# Designing a minibinder against a Nocardioides cupin

This site poses a problem of mixed chemistry. Nonpolar side chains lie among hydroxyl groups, histidines and charges of both signs, on strands bordered by loops. A binder must cover the greasy parts while satisfying the polar groups it buries.

The target is a quercetin dioxygenase-like cupin family protein from Nocardioides, possibly a single domain of it.

Target sequence: MEAVSLVRLGHEHLSRAAGATAGRSSVTVHGGQGYALHQTLIALAAGHGLDEHRHTGEATLQVVHGTVDLVTSDETVRLRTGDHAVVPAAAHSVAASEDSVVLLTTTAGH

Starting 81-residue minibinder: RTFSYDEVKAIFEENAGEDFDFDILMIQAGLPGGRLTRAQALEFLAAVDRSIRRPGNYTREEARRIRAARRRLARLVRRSR

Here is the predicted structure of the unmutated complex.
């Protein structure tokens, strides 16, 4: 068993995001074959984000660093360092107003 | 036939390189990891197509490499019938 610093890993991936055309970088922290739970660390350069999408299972978003907006057709919820949100089943996008690192936790849908 | 997460990831890393945001596109396809059914692989291919079509997401060279990886996965999906 090995612990991972989400802060240090997030800093590394923010550097990668800055060099990426799409302004983002990610790494799987936990998941893969045989696991029900999946966790992806996502670094977003300021002004970049995740395109509109849906999750087929349950999902949560935790802000490790920075500020992101969780956007649906009906509302925008601003999340800052330390905030946690349950991600809606409805289509949503994520937009970073500053360099940000988030942890997305998902399960397989039905 | 199912496709392992690692198998699909290797196809994209080999052709598109580290600039390709594989995990994010899996997420945007609603695929949190694990093995993919044929239907789920088709969903992933659709997510790749949307990402390539979005202006400014990739350079021309990056998009070319991603399309090559996409074609390889599409061939595997066709053979899985």
């Amino acid at each position: 068993m090995e612990a991972v610093s989400l802060v240090r890993l997030g800093h590394e991936h923010l550097s990668r995001a800055a060099g990426a055309t799409a302004g983002r970088s990610s790494v799987t922290v936990h998941g893969g074959q045989g696991y029900a739970l999946h966790q992806t660390l996502i670094a977003l350069a300021a002004g970049h984000g995740l395109d509109e999408h849906r999750h087929t299972g349950e999902a949560t978003l935790q802000v490790v660093h920075g500020t992101v907006d969780l956007v649906t057709s009906d509302e925008t919820v601003r999340l800052r360092t330390g905030d946690h949100a349950v991600v809606p089943a409805a289509a949503h996008s994520v937009a970073a107003s500053e360099d940000s690192v988030v942890l997305l936790t998902t399960t397989a849908g039905h | 036939r199912t496709f392992s997460y690692d198998e699909v990831k290797a196809i994209f890393e080999e052709n598109a390189g580290e600039d390709f945001d594989f995990d994010i596109l899996m997420i945007q396809a609603g695929l949190p990891g694990g093995r993919l059914t044929r239907a789920q692989a088709l969903e992933f291919l659709a997510a790749v197509d949307r990402s390539i079509r979005r202006p400014g997401n990739y350079t021309r060279e990056e998009a070319r490499r991603i399309r090559a990886a996409r074609r390889r996965l599409a061939r595997l999906v066709r053979r899985s019938r």

All structures and outcomes here are computed, and none has been tested experimentally. Mutations are always in the binder, and each design is made from and compared with the best design so far.

## Design 1

Does putting aspartate in place of Glu18, arginine in place of Gln28 and phenylalanine in place of Tyr58 strengthen binding? Gln28 hydrogen-bonds to the target's Asp51 backbone and rests against that residue and His53. The other two only graze the target.

Prediction: No, binding gets much weaker, with no reliable pose. Losing Gln28's fit is a plausible cause, though the mutations cannot be separated.

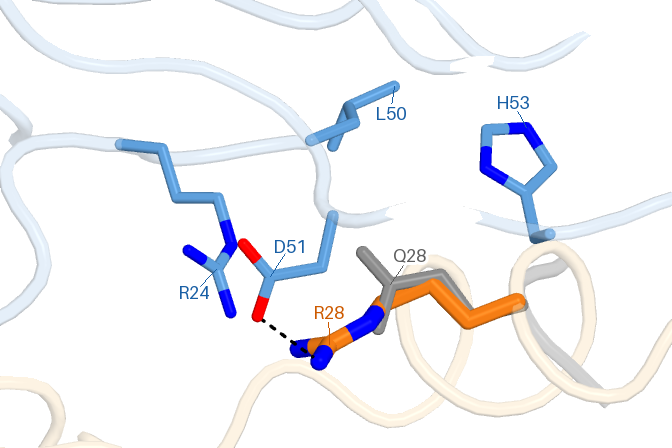
Arginine (orange) in place of Gln28 (gray), with the target's Arg24, Leu50, Asp51 and His53 in blue. Throughout, dashed lines are the polar contacts of just the one model drawn; the text follows the consensus of the predictions, so the two can differ.

## Design 2

Do glutamate in place of Asp23 and histidine in place of Arg54 impair binding? Asp23 hydrogen-bonds to the target's Thr28, and Arg54 forms a salt bridge with the target's Asp51.

Prediction: No, they improve binding, and both are carried forward. Glu23 only brushes the target, while His54 lies against its Asp51 without the salt bridge. The binder's Asp21 gains a bond to the target's Ser26 backbone, and the binder's Asn57 gains one to that same Asp51. These may outweigh the losses.

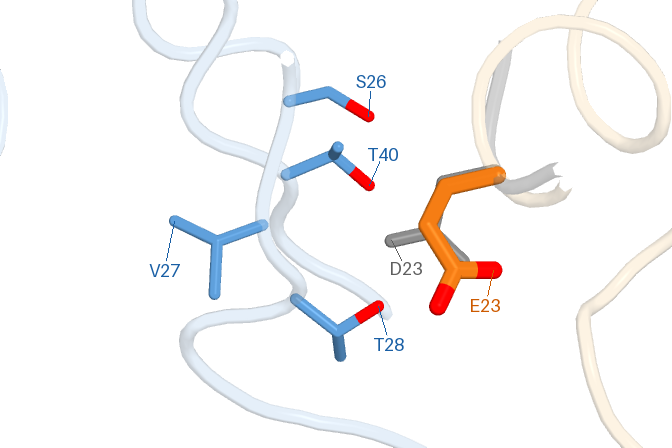
Glutamate in place of Asp23, near the target's Ser26, Thr28 and Thr40.

## Design 3

Is binding lower or higher with glutamine in place of Asn15, aspartate in place of Glu23 and aspartate in place of Glu62? Asn15 has no steady contact, Glu23 touches lightly, and Glu62, in helix 4, hydrogen-bonds to the target's Thr21.

Prediction: Lower. Asp23 regains the bond to the target's Thr28, but Asp62 loses contact, probably because it is too short. The binder's Asn57 also loses its backbone bond to the target's Ala22.

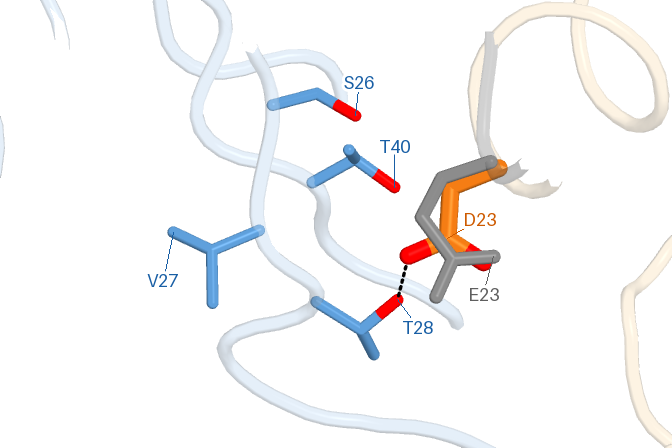
Aspartate in place of Glu23, near the target's Ser26, Thr28 and Thr40.

## Design 4

Do phenylalanine in place of Tyr5 and glutamine in place of Asn57 leave the target bound more firmly? Tyr5 has no steady contact. Asn57, in a loop, hydrogen-bonds to the target's Asp51 and Ala22 backbone.

Prediction: No, far less firmly. Phe5 reaches the target's His38, but Gln57 keeps neither bond, and the binder's Asp21 loses its hold on the target's Ser26. This suggests an unfavorable shift of the whole binder.

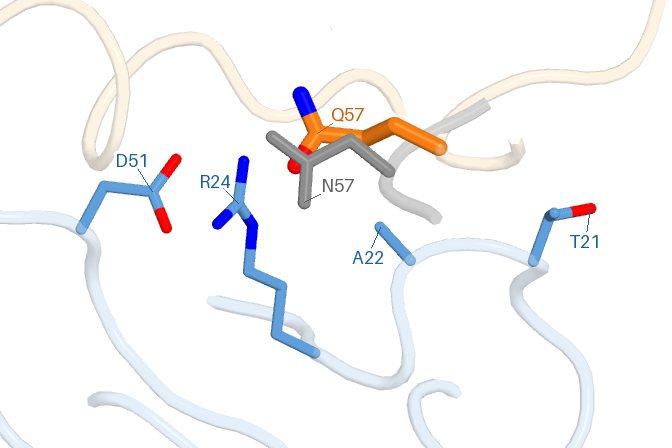
Glutamine in place of Asn57, near the target's Thr21, Ala22, Arg24 and Asp51.

## Design 5

Would you expect valine in place of Pro32, aspartate in place of Ser51 and glutamine in place of Asn57 to destabilise the complex? Pro32 touches the target's Ala108 and bonds through its backbone to the target's His38. Ser51 barely reaches the target, and Asn57 bonds as before.

Prediction: No, the complex is likely stabilised, and all three are kept. Val32 sits against the target's His38 and Ala108, and Gln57 against its Ala22. The binder's new Asp51 forms a salt bridge with the target's Arg24, despite lying near the target's own Asp51, and the binder's Tyr58 also bonds to that arginine. Charge pairing and nonpolar packing may both help. Gln57 is evidently acceptable in this company.

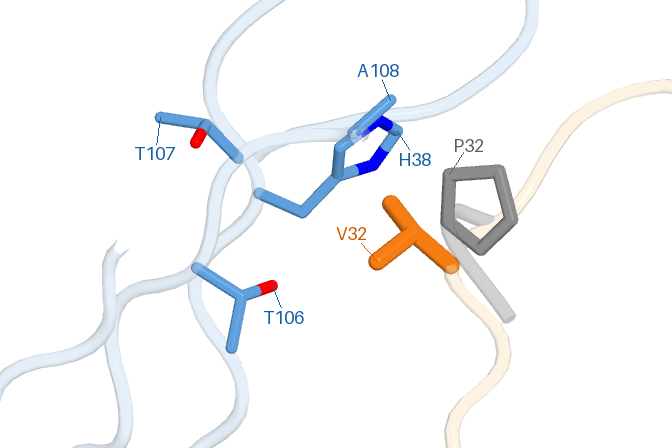
Valine in place of Pro32, near the target's His38, Thr107 and Ala108.

## Design 6

How do leucine in place of Asp21, alanine in place of Gly30 and aspartate in place of Glu62 look for binding? Asp21 hydrogen-bonds to the target's Ser26 and Glu62 to its Thr21, while Gly30 skims its Arg54 and Thr56.

Prediction: Poor; binding deteriorates sharply, and no dependable pose emerges. Leucine's side chain cannot hydrogen-bond and aspartate has less reach, so both polar anchors may be lost.

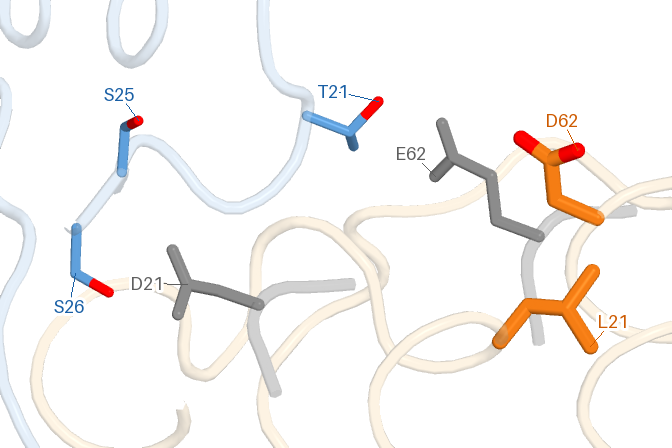
Leucine in place of Asp21 and aspartate in place of Glu62, overlaid on the earlier pose beside the target's Thr21, Ser25 and Ser26.

## Design 7

Do lysine in place of Glu23 and leucine in place of Glu62 strengthen the binder's hold? Glu23 brushes the target's Ser26, Thr28 and Thr40, and Glu62 bonds to its Thr21.

Prediction: No, binding gets much weaker, and the binder's placement is uncertain. Reversing one charge and removing a hydrogen-bond acceptor could each contribute.

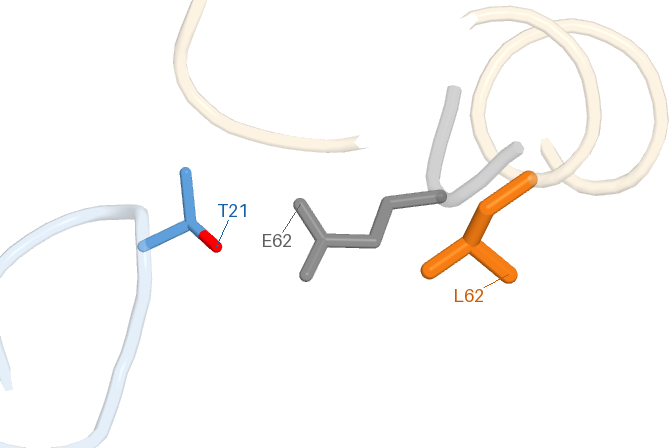
Leucine in place of Glu62, overlaid on the earlier pose beside the target's Thr21.

## Design 8

Do proline in place of Asp21, phenylalanine in place of Gln57 and aspartate in place of Glu62 impair binding? The original residues meet the target's Ser26, Ala22 and Thr21, respectively.

Prediction: Yes, binding is severely impaired. Phe57 lies against the target's Ala22 and Arg24 and forms a backbone bond to the alanine. However, Pro21 hardly touches the target and Asp62 loses contact. The added packing apparently cannot replace those polar anchors.

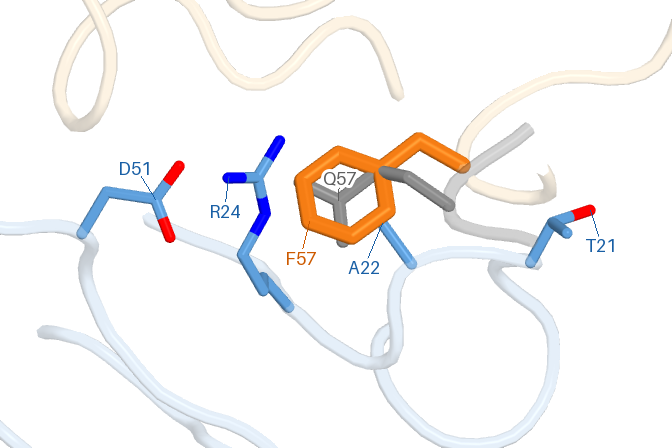
Phenylalanine in place of Gln57, near the target's Thr21, Ala22, Arg24 and Asp51.

## Design 9

Is binding lower or higher with phenylalanine in place of Tyr5, leucine in place of Asn15 and arginine in place of Leu42? These positions, in helices 1 and 3, have no steady target contact.

Prediction: Higher, and all three are carried forward. The new residues also stay clear of the target, so contacts do not explain the gain. An effect on the binder's own fold is possible.

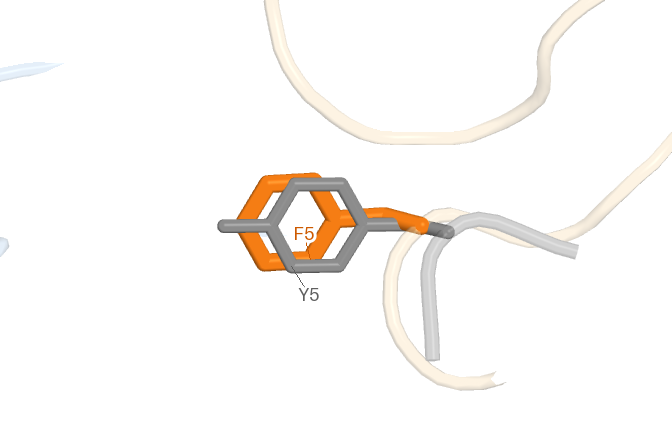
Phenylalanine in place of Tyr5, with no target residue close enough to draw.

## Design 10

Do histidine in place of Ile24 and threonine in place of Gln28 leave the target bound more firmly? From helix 2, Ile24 nestles among the target's Arg24, Ser26, Ile42 and Leu50. Gln28 hydrogen-bonds to the target's Arg24 and Asp51 backbone.

Prediction: No, far less firmly. His24 bonds to the target's Arg24 but no longer packs against its Ile42 or Ser26, and Thr28 makes only glancing contact. A polar ring probably suits this partly greasy patch poorly, and threonine seems too short for glutamine's bonds.

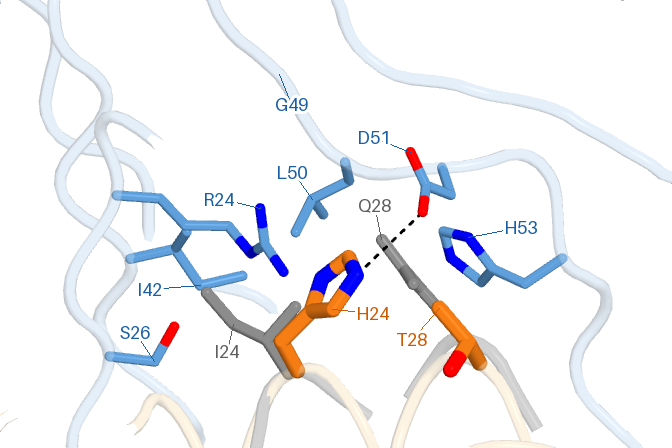
Histidine in place of Ile24 and threonine in place of Gln28, near the target's Arg24, Ile42, Leu50 and Asp51.

## Design 11

Would you expect valine in place of Ile11, methionine in place of Leu25 and serine in place of Thr59 to destabilise the complex? Ile11 has no steady contact, while Leu25 grazes the target's Arg24 and Thr59 its Thr21.

Prediction: Yes, the complex is likely destabilised. The contacts are essentially unchanged and offer no explanation, although the binder's internal packing might suffer.

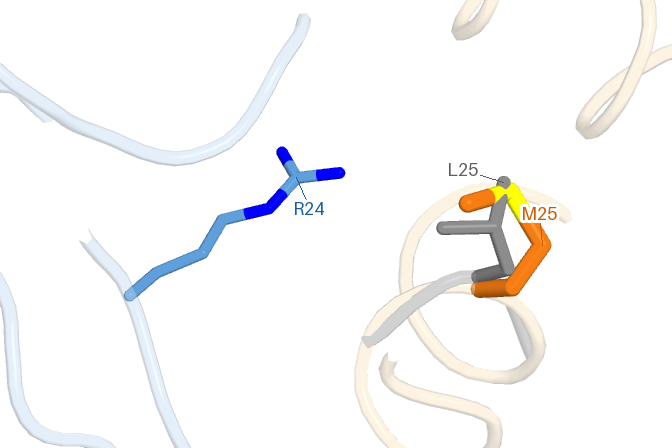
Methionine in place of Leu25, near the target's Arg24.

## Design 12

How do glutamate in place of Ile24 and serine in place of Glu62 look for binding? Ile24 covers the target's Ile42 and Leu50, and Glu62 bonds to its Thr21.

Prediction: Poor; binding deteriorates greatly, with no trustworthy pose. Burying a carboxylate against nonpolar side chains is probably costly, and serine may not reach the threonine.

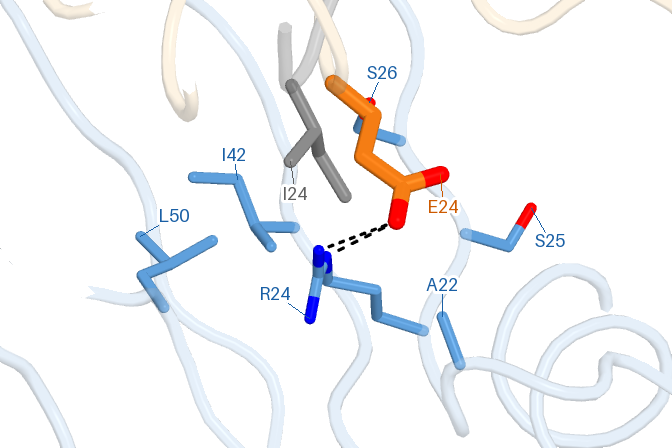
Glutamate in place of Ile24, near the target's Arg24, Ser26, Ile42 and Leu50.

## Design 13

Do leucine in place of Glu23 and asparagine in place of Glu62 strengthen binding? In the best design so far, Glu23 hydrogen-bonds to the target's Thr28, and Glu62 to its Thr21.

Prediction: No, binding gets far weaker, and the model settles on no clear pose. Both threonine hydroxyls may lose their partners, since leucine is nonpolar and asparagine is short.

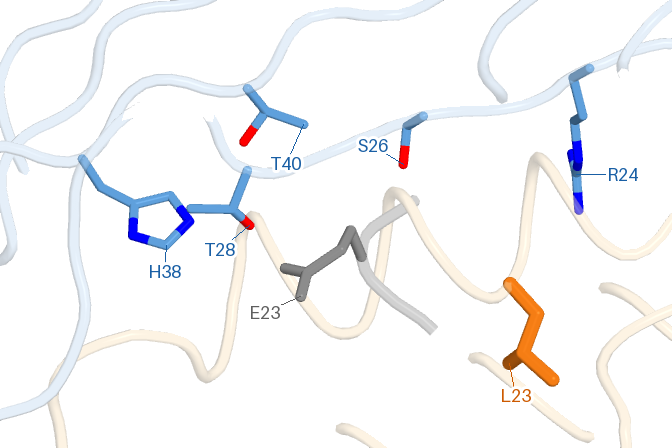
Leucine in place of Glu23, overlaid on the earlier pose beside the target's Ser26, Thr28 and Thr40.

## Design 14

Do lysine in place of Glu23 and asparagine in place of Gln28 impair binding? Glu23 bonds to the target's Thr28, and Gln28 bridges its Arg24 and Asp51 backbone.

Prediction: Yes, binding is badly impaired, and the pose is unreliable. Lysine cannot accept a hydrogen bond as glutamate does, and asparagine may be too short to bridge the gap.

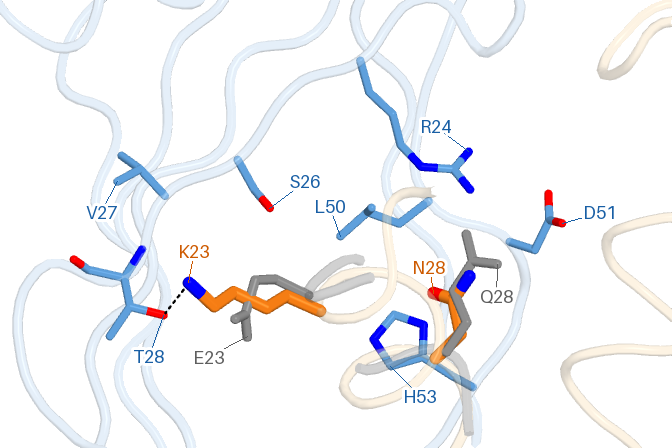
Asparagine in place of Gln28 and lysine in place of Glu23, near the target's Arg24, Thr28 and Asp51.

## Design 15

Is binding lower or higher with proline in place of Ile24, arginine in place of Val32 and glutamate in place of Asp51? Ile24 covers the target's nonpolar patch, and Val32 meets its His38, Thr107 and Ala108. The binder's Asp51 pairs with the target's Arg24.

Prediction: Much lower, with no convincing pose. Proline may distort helix 2 and leave the patch exposed, while arginine may crowd valine's spot. The longer acid's effect is unknown.

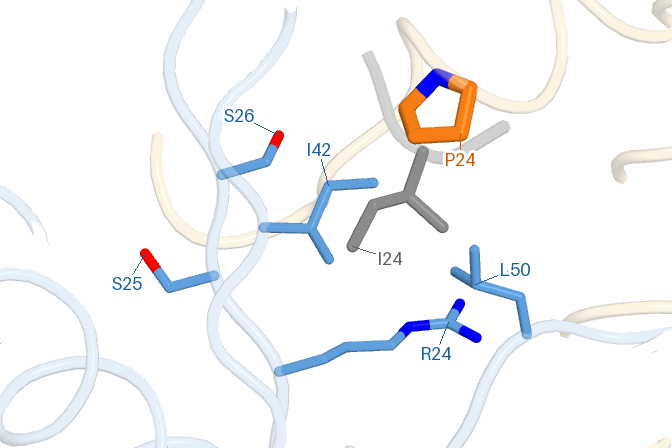
Proline in place of Ile24, overlaid on the earlier pose beside the target's Arg24, Ser26, Ile42 and Leu50.

## Design 16

Do leucine in place of Gly33 and proline in place of Gly56 leave the target bound more firmly? These loop glycines just skim the target's His38 and Thr21, respectively.

Prediction: No, far less firmly, and the placement is doubtful. Such faint contacts explain little, but the loops may need backbone angles that glycine adopts most easily.

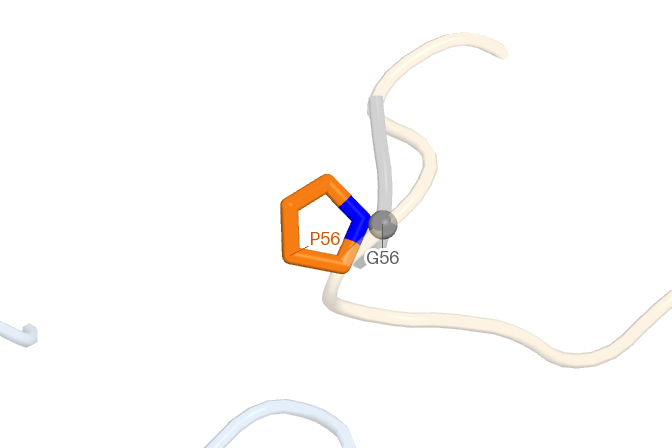
Proline in place of Gly56, overlaid on the earlier pose, with no target residue close enough to draw.

## Design 17

Would you expect alanine in place of Gly30, glutamine in place of His54 and valine in place of Glu62 to destabilise the complex? Gly30 lies near the target's Arg54 and Thr56. His54 now hydrogen-bonds to the target's Asp51, and Glu62 to its Thr21.

Prediction: Yes, the complex is likely much less stable, with no assured pose. Valine cannot make glutamate's bond, though either other mutation could also contribute.

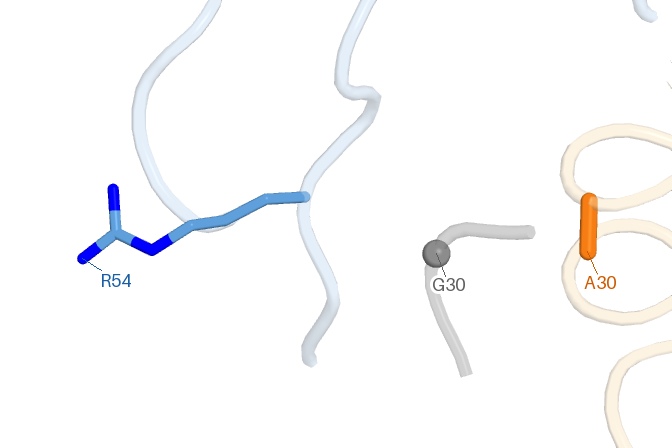
Alanine in place of Gly30, overlaid on the earlier pose beside the target's Arg54.

## Design 18

How do glutamine in place of Ile24, alanine in place of Gly30 and glutamate in place of Tyr58 look for binding? Ile24 covers the nonpolar patch, and Gly30 sits at the interface's edge. Tyr58 rests on the target's Ala22 and bonds to its Arg24.

Prediction: Poor; binding deteriorates steeply, and no credible pose is found. Polar side chains probably cannot reproduce the packing of isoleucine and the tyrosine ring.

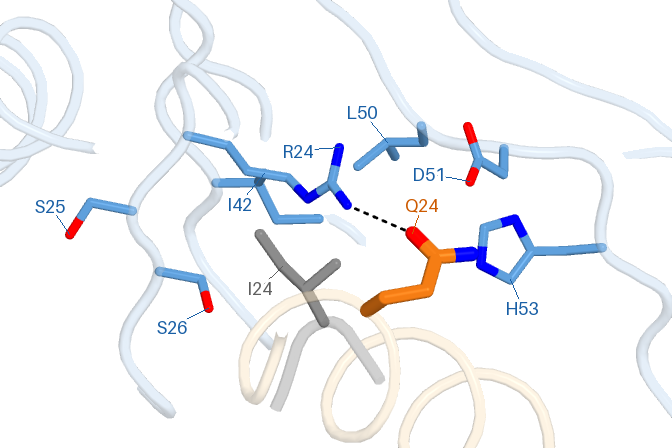
Glutamine in place of Ile24, near the target's Arg24, Ser26, Ile42 and Leu50.

## The resulting binder

Design 9 is the overall best, combining its own mutations with those of designs 2 and 5. It is predicted to bind far better than the start, with a confidently modelled interface.

Final sequence: RTFSFDEVKAIFEELAGEDFDFEILMIQAGLVGGRLTRAQAREFLAAVDRDIRHPGQYTREEARRIRAARRRLARLVRRSR

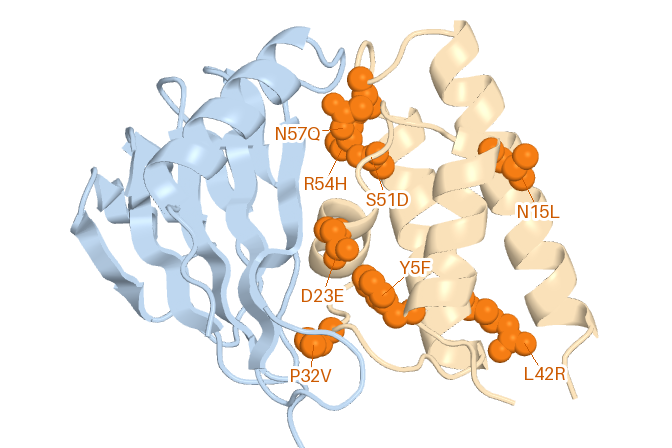
The final complex, with the target pale blue, the binder pale orange and side chains that differ from the start as orange spheres.

## What this target wants

The predictions favor a nonpolar centre on helix 2. The binder's Ile24 covers the target's Ile42 and Leu50, and its Ile27 meets the target's Thr40, Ile42, His53 and Leu104. Nearby, the binder's compact Val32 fits against the target's His38 and Ala108.

Around this centre, they favor polar side chains of the appropriate length. The binder's Asp21, Glu23 and Glu62 accept hydrogen bonds from the target's Ser26, Thr28 and Thr21, respectively. The target's Arg24 is met by the binder's Gln28, Asp51 and Tyr58, and the target's Asp51 by the binder's Gln28 and His54. The binder's Gln57 pairs backbones with the target's Ala22.

In the binder, the predictions argue against polar residues or proline at position 24, lysine or leucine at 23, and replacing Asp21, Gln28, Glu62 or the loop glycines. Every design changed several residues at once, so these preferences remain inferences about each position.